The target is a plasmid stabilization system protein from the TACK group.

Target sequence: MLAVKIHKSALKELNSLPTNMRSKILYACKSMTNDPFEGDVKPLTGLSGVFRKRVGDYRIAFSVNFAANEVLIIKIGKREKFYEEL

Starting binder sequence: QRFEERVSIMFGGSRRLTEAFLEAYRVFKRRGVEEALREFRRALRRQRERSPEEEERVFERGYLLFSVLENQ

Computed backbone of the complex, before any changes:
């Protein structure tokens, strides 16, 4: 199983979410230990090796490194604000 | 070994899908992502019977995997 790690800035974003949305995002992150591409996942245009997972109104930017056996959560944000800050 | 195990997990433990992807991965290493995707689609079609929707889902998963590998 892949180790899921959360970048420090993404952790701050996660901790600022309403409780119910934080729980949904954490569940999605946990599922990435088994299958990072489950759900609504697409590559991010212009950021090679970075993917976006949609969870309701929120997006999770992440990368996968099979050699390191890990998924890195890079950014969490709502809709348009998510893309503006990339 | 570890790579094959990760591929197997990504395809739900299916030996057929894992082998199809690994065949395409050998092409990827020699000829790049475009040729690998063509080989993967051919290998999926050779395995018989999936609905077009199922084949496309499996193909898209392989596409995402090659996107990771292209950056490693």
């Amino acid at each position: 199983m892949l180790a899921v790690k959360i970048h420090k800035s993404a952790l701050k974003e996660l901790n600022s979410l309403p409780t119910n949305m934080r729980s949904k995002i954490l569940y999605a992150c946990k599922s990435m230990t088994n299958d990072p591409f489950e759900g609504d996942v697409k590559p991010l245009t212009g950021l090679s090796g970075v993917f976006r997972k949609r969870v309701g109104d929120y997006r999770i930017a992440f990368s996968v490194n099979f050699a390191a056996n890990e998924v890195l959560i890079i950014k969490i944000g709502k809709r348009e604000k998510f893309y503006e800050e990339l | 070994q570890r790579f094959e195990e990760r591929v197997s997990i990504m395809f739900g433990g299916s030996r057929r899908l894992t082998e199809a992807f690994l065949e395409a991965y050998r092409v990827f290493k020699r000829r790049g992502v475009e040729e690998a995707l063509r080989e993967f689609r051919r290998a999926l079609r050779r395995q018989r019977e999936r609905s077009p929707e199922e084949e496309e889902r499996v193909f898209e998963r392989g596409y995402l995997l090659f996107s990771v590998l292209e950056n490693q």

Every structure and binding outcome here is a computed prediction, and none has been measured experimentally.

## Mutant 1

Problem: The binder's Asn71, in helix 4, hydrogen-bonds to target Ser48 and touches Gly49. Judge Asn71 to Tyr: does predicted binding drop?

Solution: Yes, it drops, so the starting design remains the current lead. Tyr71 touches the same loop residues but loses the hydrogen bond. A bulky ring probably suits this spot less than a small amide.

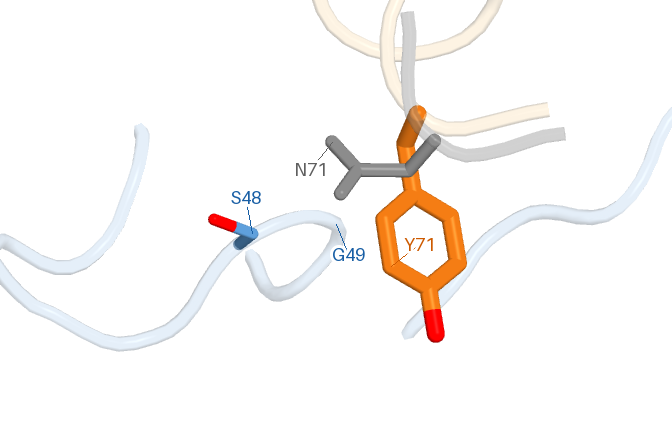
Asn71 to Tyr beside target Ser48 and Gly49, with the old side chain gray, the new one orange and target residues blue. Each close-up shows one of several predicted models, with close polar atoms joined by dashes; the text goes by what most predictions agree on, which may be fewer bonds.

## Mutant 2

Problem: The binder's Arg6, in helix 1, rests on target Phe66 and hydrogen-bonds to Asn69. Is predicted binding diminished by Arg6 to Gln?

Solution: Yes, diminished, and the change is dropped. Gln6 keeps both interactions and adds target Leu2, so the contacts do not explain the loss.

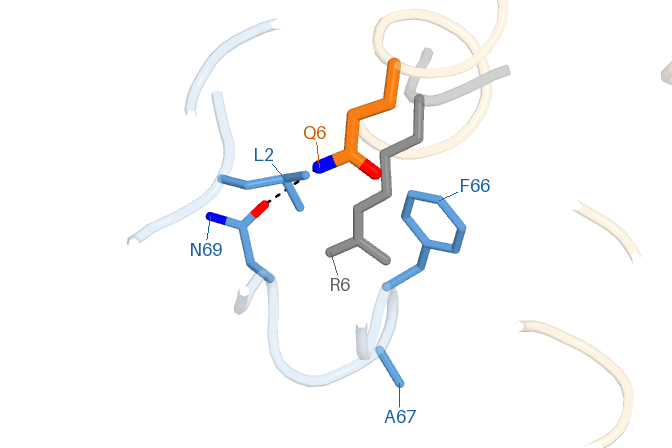
Arg6 to Gln near target Leu2, Phe66 and Asn69.

## Mutant 3

Problem: The binder's Arg61, in helix 4, forms a salt bridge with target Asp35. Does predicted binding survive Arg61 to Lys intact?

Solution: Yes, intact, but without a gain the current lead stays. Lys61 keeps the salt bridge, suggesting that either positive side chain serves.

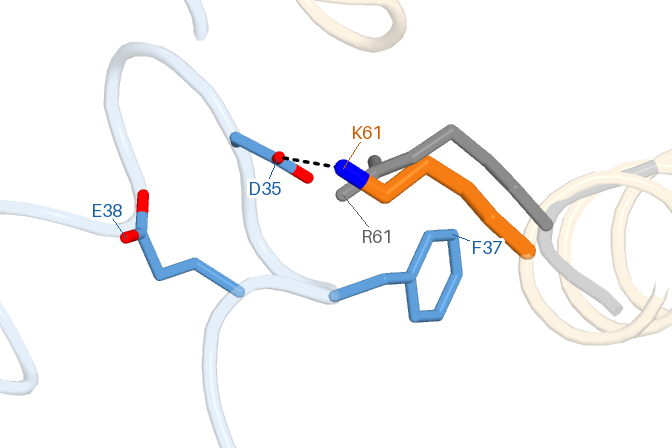
Arg61 to Lys near target Asp35, Phe37 and Glu38.

## Mutant 4

Problem: The binder's Met10, in helix 1, touches target Asp35 and Pro36, while its Asn71 bonds to target Ser48. How would Met10 to Leu with Asn71 to Ala alter modelled engagement?

Solution: Engagement is about unchanged, and neither change is kept. Leu10 trades target Pro36 for Phe66, and Ala71 touches Ser48 without a hydrogen bond. That bond may be dispensable, or the changes may offset each other.

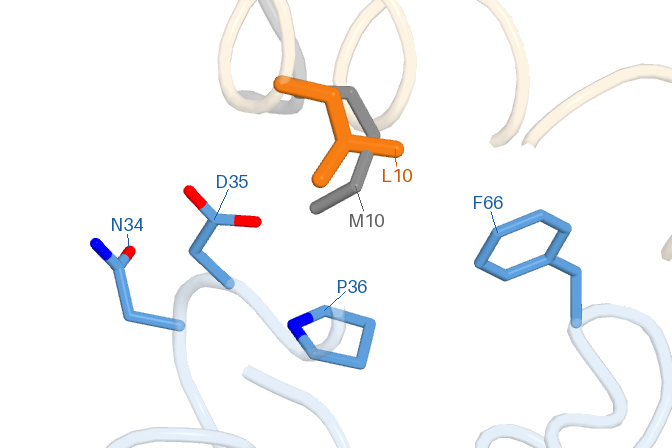
Met10 to Leu near target Asp35, Pro36 and Phe66.

## Mutant 5

Problem: The binder's Arg6 contacts target Phe66 and Asn69, and its Leu64, in helix 4, nestles against target Phe37, Pro43 and Phe51. What's the predicted outcome of Arg6 to Met with Leu64 to Met?

Solution: A reduction, so the current lead stands. Met6 cannot keep the bond to target Asn69, and Met64 swaps target Pro43 for Val41. Either change could be responsible.

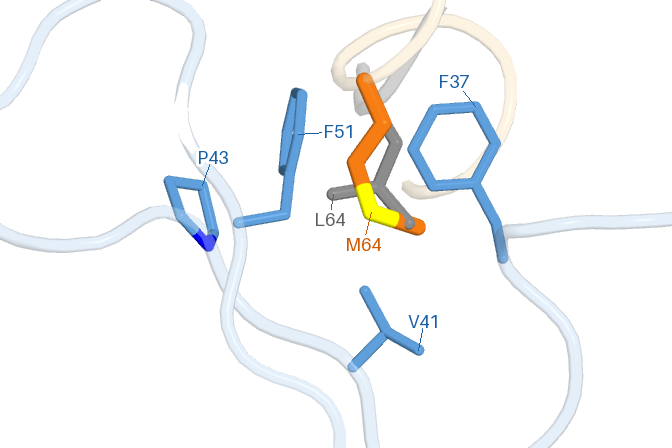
Leu64 to Met among target Phe37, Val41, Pro43 and Phe51.

## Mutant 6

Problem: The binder's Leu65, in helix 4, lies against target Phe37 and Phe66. Judge Leu65 to Met: does predicted binding drop?

Solution: No, it climbs, and this mutant becomes the current lead. Met65 touches only target Phe37, which the binder's Met10 now reaches too. The binder's Arg6 shifts its hydrogen bond from target Asn69 to the Asn34 backbone. A flexible, unbranched side chain may let its neighbours settle better.

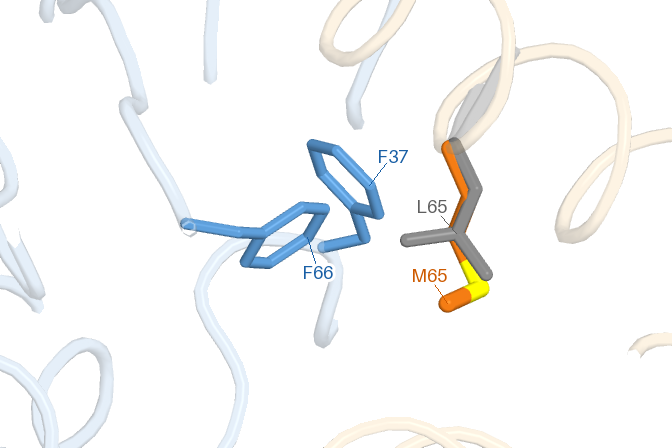
Leu65 to Met beside target Phe37 and Phe66.

## Mutant 7

Problem: The binder's Val68, in helix 4, touches target Phe51, Val64 and Phe66. Is predicted binding diminished by Val68 to Ala?

Solution: No, it is enhanced, and Ala68 joins the current lead. It loses target Val64 but keeps both rings, while the binder's Leu64 gains target Val41. Alanine favors helices, and its small size may let this one sit closer.

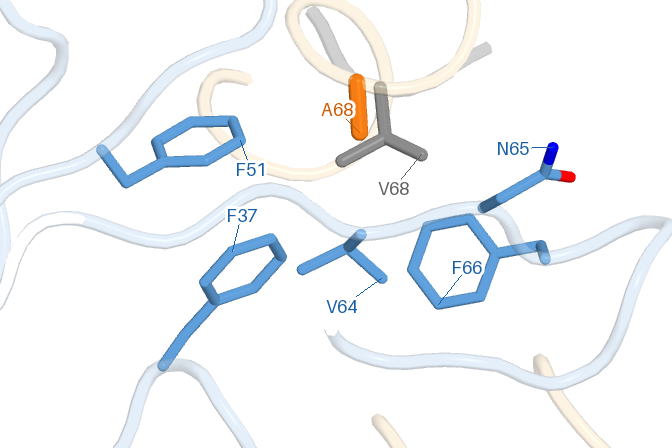
Val68 to Ala near target Phe51, Val64 and Phe66.

## Mutant 8

Problem: The binder's Arg6 now touches target Leu2 and Phe66 and bonds to the Asn34 backbone. Does predicted binding survive Arg6 to Phe intact?

Solution: No, it weakens sharply, and the change is discarded. Phe6 retains only target Leu2. A rigid ring that cannot donate a hydrogen bond seems ill suited to this partly polar site.

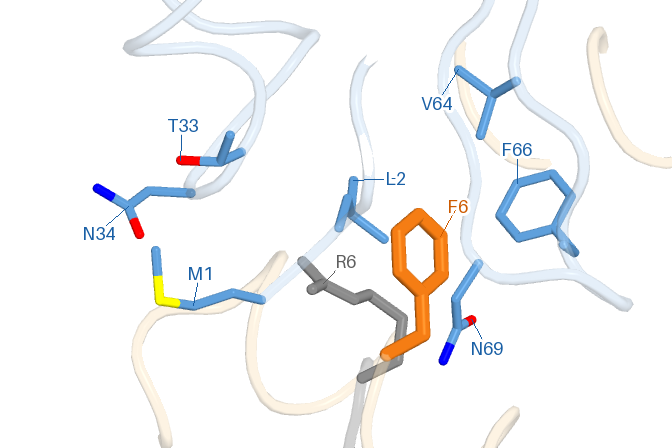
Arg6 to Phe near target Leu2, Asn34 and Phe66.

## Mutant 9

Problem: The binder's Arg61 pairs with target Asp35, and its Leu64 touches target Phe37, Val41, Pro43 and Phe51. How would Arg61 to Leu with Leu64 to Ile alter modelled engagement?

Solution: Engagement weakens greatly, so neither is kept. The mutant has no reliably predicted placement, leaving its contacts unknown. The lost charge, isoleucine's branching near the backbone, or both could be to blame.

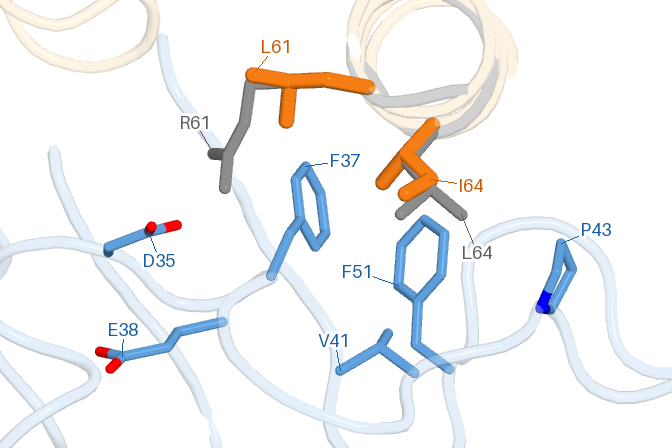
Arg61 to Leu and Leu64 to Ile, laid onto the earlier design's pose near target Asp35, Phe37 and Phe51.

## Mutant 10

Problem: The binder's Glu39, in helix 3, has no consistent target contact, and its Met65 now touches target Phe37 and Phe66. What's the predicted outcome of Glu39 to Asp with Met65 to Ile?

Solution: No meaningful shift, and the current lead stays. Asp39 likewise makes no lasting contact, while Ile65 touches both rings. Methionine is apparently not the only aliphatic side chain that fits.

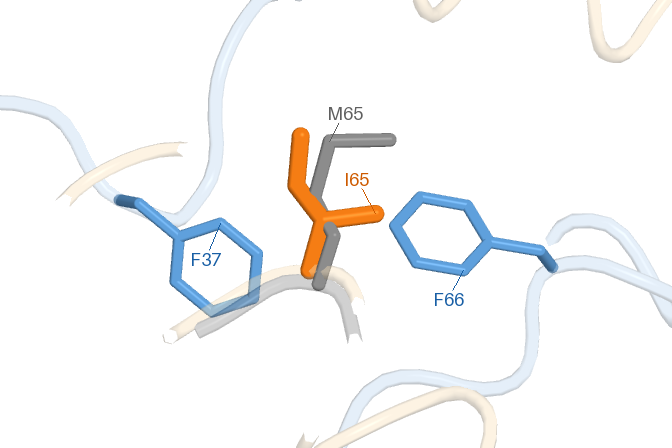
Met65 to Ile beside target Phe37 and Phe66.

## Mutant 11

Problem: The binder's Arg6 still contacts target Leu2, Phe66 and the Asn34 backbone. Judge Arg6 to Gln, now alongside Met65 and Ala68: does predicted binding drop?

Solution: Yes, it drops, and Arg6 stays. Gln6 bonds to target Asn69 and the Phe66 backbone but loses Leu2 and Asn34. Losing Asn34 may matter, though it cannot explain mutant 2.

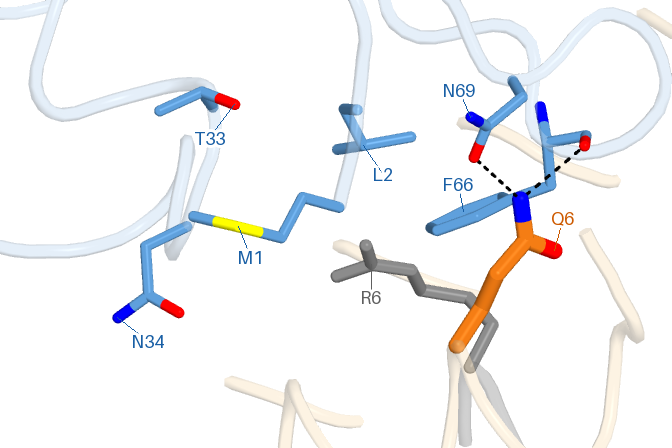
Arg6 to Gln near target Asn34, Phe66 and Asn69.

## Mutant 12

Problem: Near the binder's Arg6, with those same contacts, its Ile9 in helix 1 only grazes target Asn34. Is predicted binding diminished by Arg6 to Gln with Ile9 to Gln?

Solution: No, it is enhanced, and both enter the current lead. Gln6 bonds as in mutant 11, while Gln9 hydrogen-bonds to the backbone of target Thr33 and Asn34. Gln9 is the only difference from that mutant, so it earns the credit in this pairing, perhaps by taking over the backbone site that Arg6 vacates.

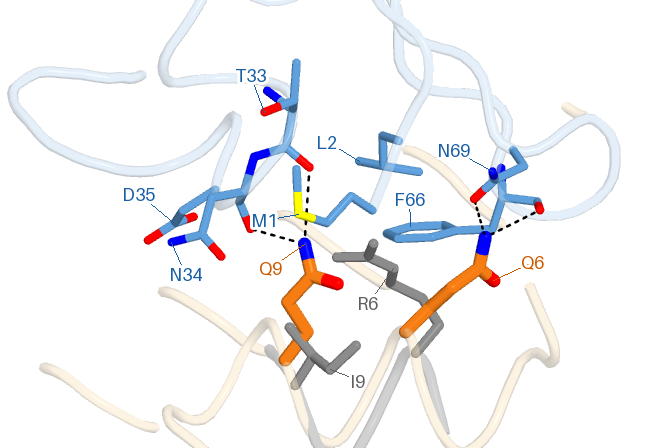
Arg6 to Gln and Ile9 to Gln near target Thr33, Asn34, Phe66 and Asn69.

## Mutant 13

Problem: The binder's Met10 touches target Pro36, Phe37 and Phe66, and its Arg61 pairs with target Asp35. Does predicted binding survive Met10 to Ile with Arg61 to Lys intact?

Solution: Yes, and it improves, so both join the current lead. Ile10 trades target Phe37 for Asp35, and Lys61 keeps the salt bridge. The binder's Asn71 loses its bond to target Ser48. Lys61 was neutral earlier, hinting at a better fit for Ile10, but Ile10 is never tested alone.

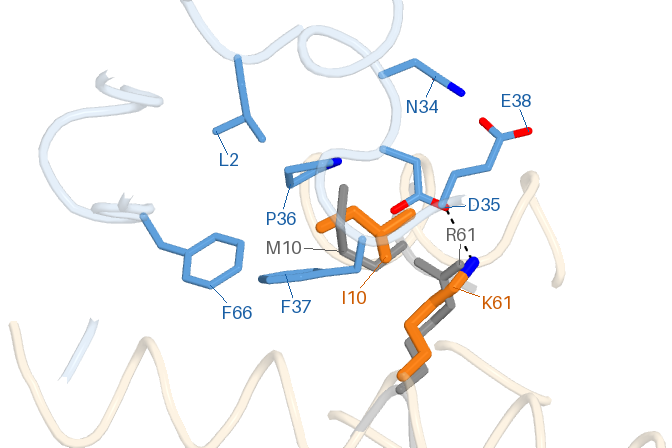
Met10 to Ile and Arg61 to Lys near target Asp35, Pro36, Phe37 and Phe66.

## Mutant 14

Problem: The binder's Phe3, in helix 1, touches target Phe66, and its Ser67, in helix 4, touches target Phe51. How would Phe3 to Leu with Ser67 to Thr alter modelled engagement?

Solution: Engagement stays about level, and neither is adopted. Each new side chain keeps its partner, suggesting some tolerance at both positions.

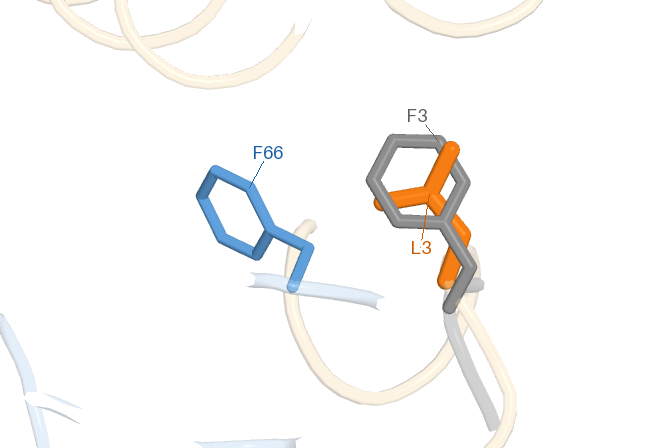
Phe3 to Leu beside target Phe66.

## Mutant 15

Problem: The binder's N-terminal Gln1 hydrogen-bonds to the backbone of target Met1, while its Glu34, in helix 3, has no stable target contact. What's the predicted outcome of Gln1 to Ser with Glu34 to Asp?

Solution: No meaningful shift, so the current lead holds. Neither new residue steadily contacts the target. The bond between the chain ends probably contributes little.

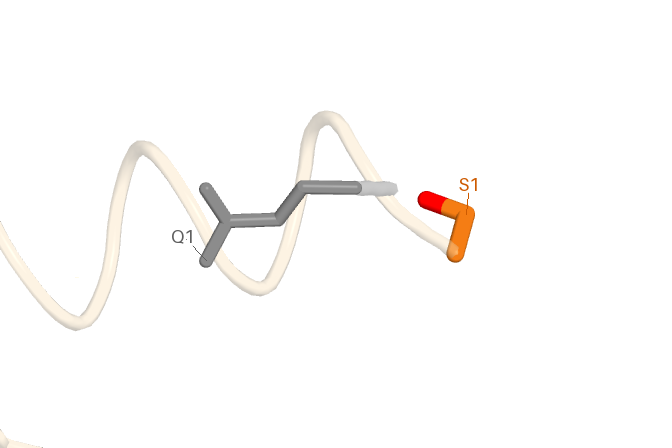
Gln1 to Ser, with the old binder laid onto the new pose and no target residue close enough to draw.

## Mutant 16

Problem: The binder's Leu64 touches target Phe37, Val41, Pro43 and Phe51. Judge Leu64 to Val: does predicted binding drop?

Solution: Yes, it drops, and Leu64 stays. The binder's Val64 keeps both rings but loses target Val41 and Pro43, probably because it is too short to span this hydrophobic patch.

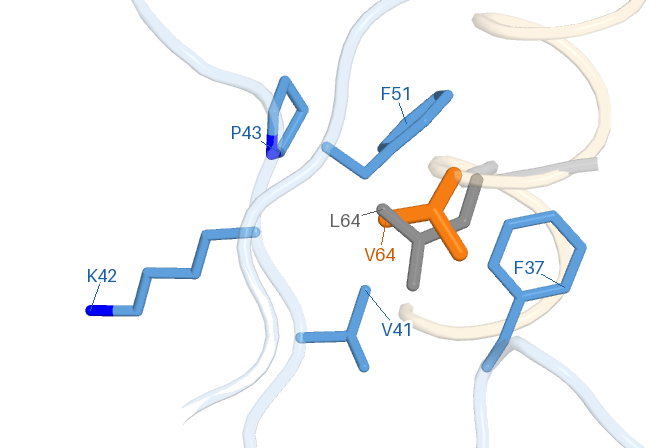
Leu64 to Val among target Phe37, Val41, Pro43 and Phe51.

## Mutant 17

Problem: The binder's Leu69, in helix 4, touches target Phe66, and its Asn71 rests on target Ser48 and Gly49. Is predicted binding diminished by Leu69 to Ala with Asn71 to Lys?

Solution: Yes, diminished, and both are dropped. Ala69 hardly reaches target Phe66, which the binder's Met65 also loses, while Lys71 keeps the loop contacts. Poorer cover of Phe66 is a plausible cause, but Lys71 may contribute.

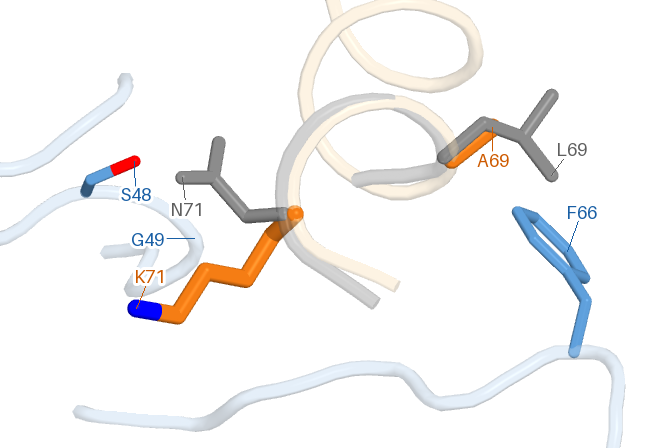
Leu69 to Ala and Asn71 to Lys near target Ser48, Gly49 and Phe66.

## Mutant 18

Problem: The binder's Gln9 now touches target Met1, and its Met65 touches target Phe37 and Phe66. Does predicted binding survive Gln9 to Ile with Met65 to Phe intact?

Solution: No, it weakens severely, and neither is kept. Ile9 touches target Asn34, and Phe65 meets both rings, but the binder's Phe3 loses target Phe66. Restoring Ile9 beside Gln6 and crowding position 65 may both hurt.

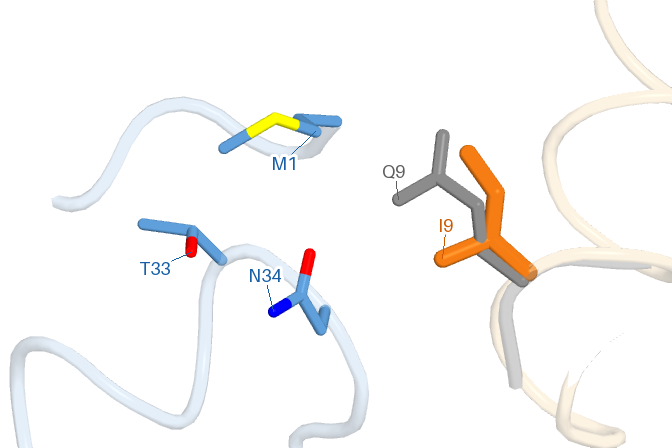
Gln9 to Ile near target Met1, Thr33 and Asn34.

## The final design

The best design is mutant 13, predicted to bind far better than the start, with a confidently modelled interface. It carries Arg6 to Gln, Ile9 to Gln, Met10 to Ile, Arg61 to Lys, Leu65 to Met and Val68 to Ala.

Final sequence: QRFEEQVSQIFGGSRRLTEAFLEAYRVFKRRGVEEALREFRRALRRQRERSPEEEERVFEKGYLMFSALENQ

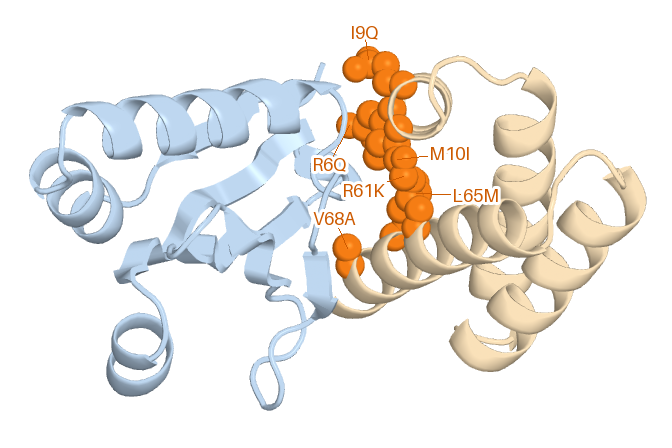
The whole final complex, with the target pale blue, the binder pale orange and side chains that differ from the start as orange spheres.

## What this target wants

The predictions favor a binder whose helices 1 and 4 cover target Phe37, Phe51 and Phe66. On binder helix 4, they favor leucine at 64, methionine or isoleucine at 65, a small alanine at 68, and a positive charge at 61 facing target Asp35. Leu69 helps cover target Phe66, and Tyr63 rests on target Pro43.

On binder helix 1, they favor hydrophobic residues at 3 and 10 and a hydrogen-bond donor at 6. Gln6 is favored only together with Gln9, although Gln9's backbone bonds do not persist in the final model.

The predictions disfavor aromatic rings at binder positions 6 and 71, and valine at 64. Met6, Leu61, Met64, Ile64, Phe65, Ala69 and Lys71 in the binder also warrant caution, though each fares worse only in a pair of changes.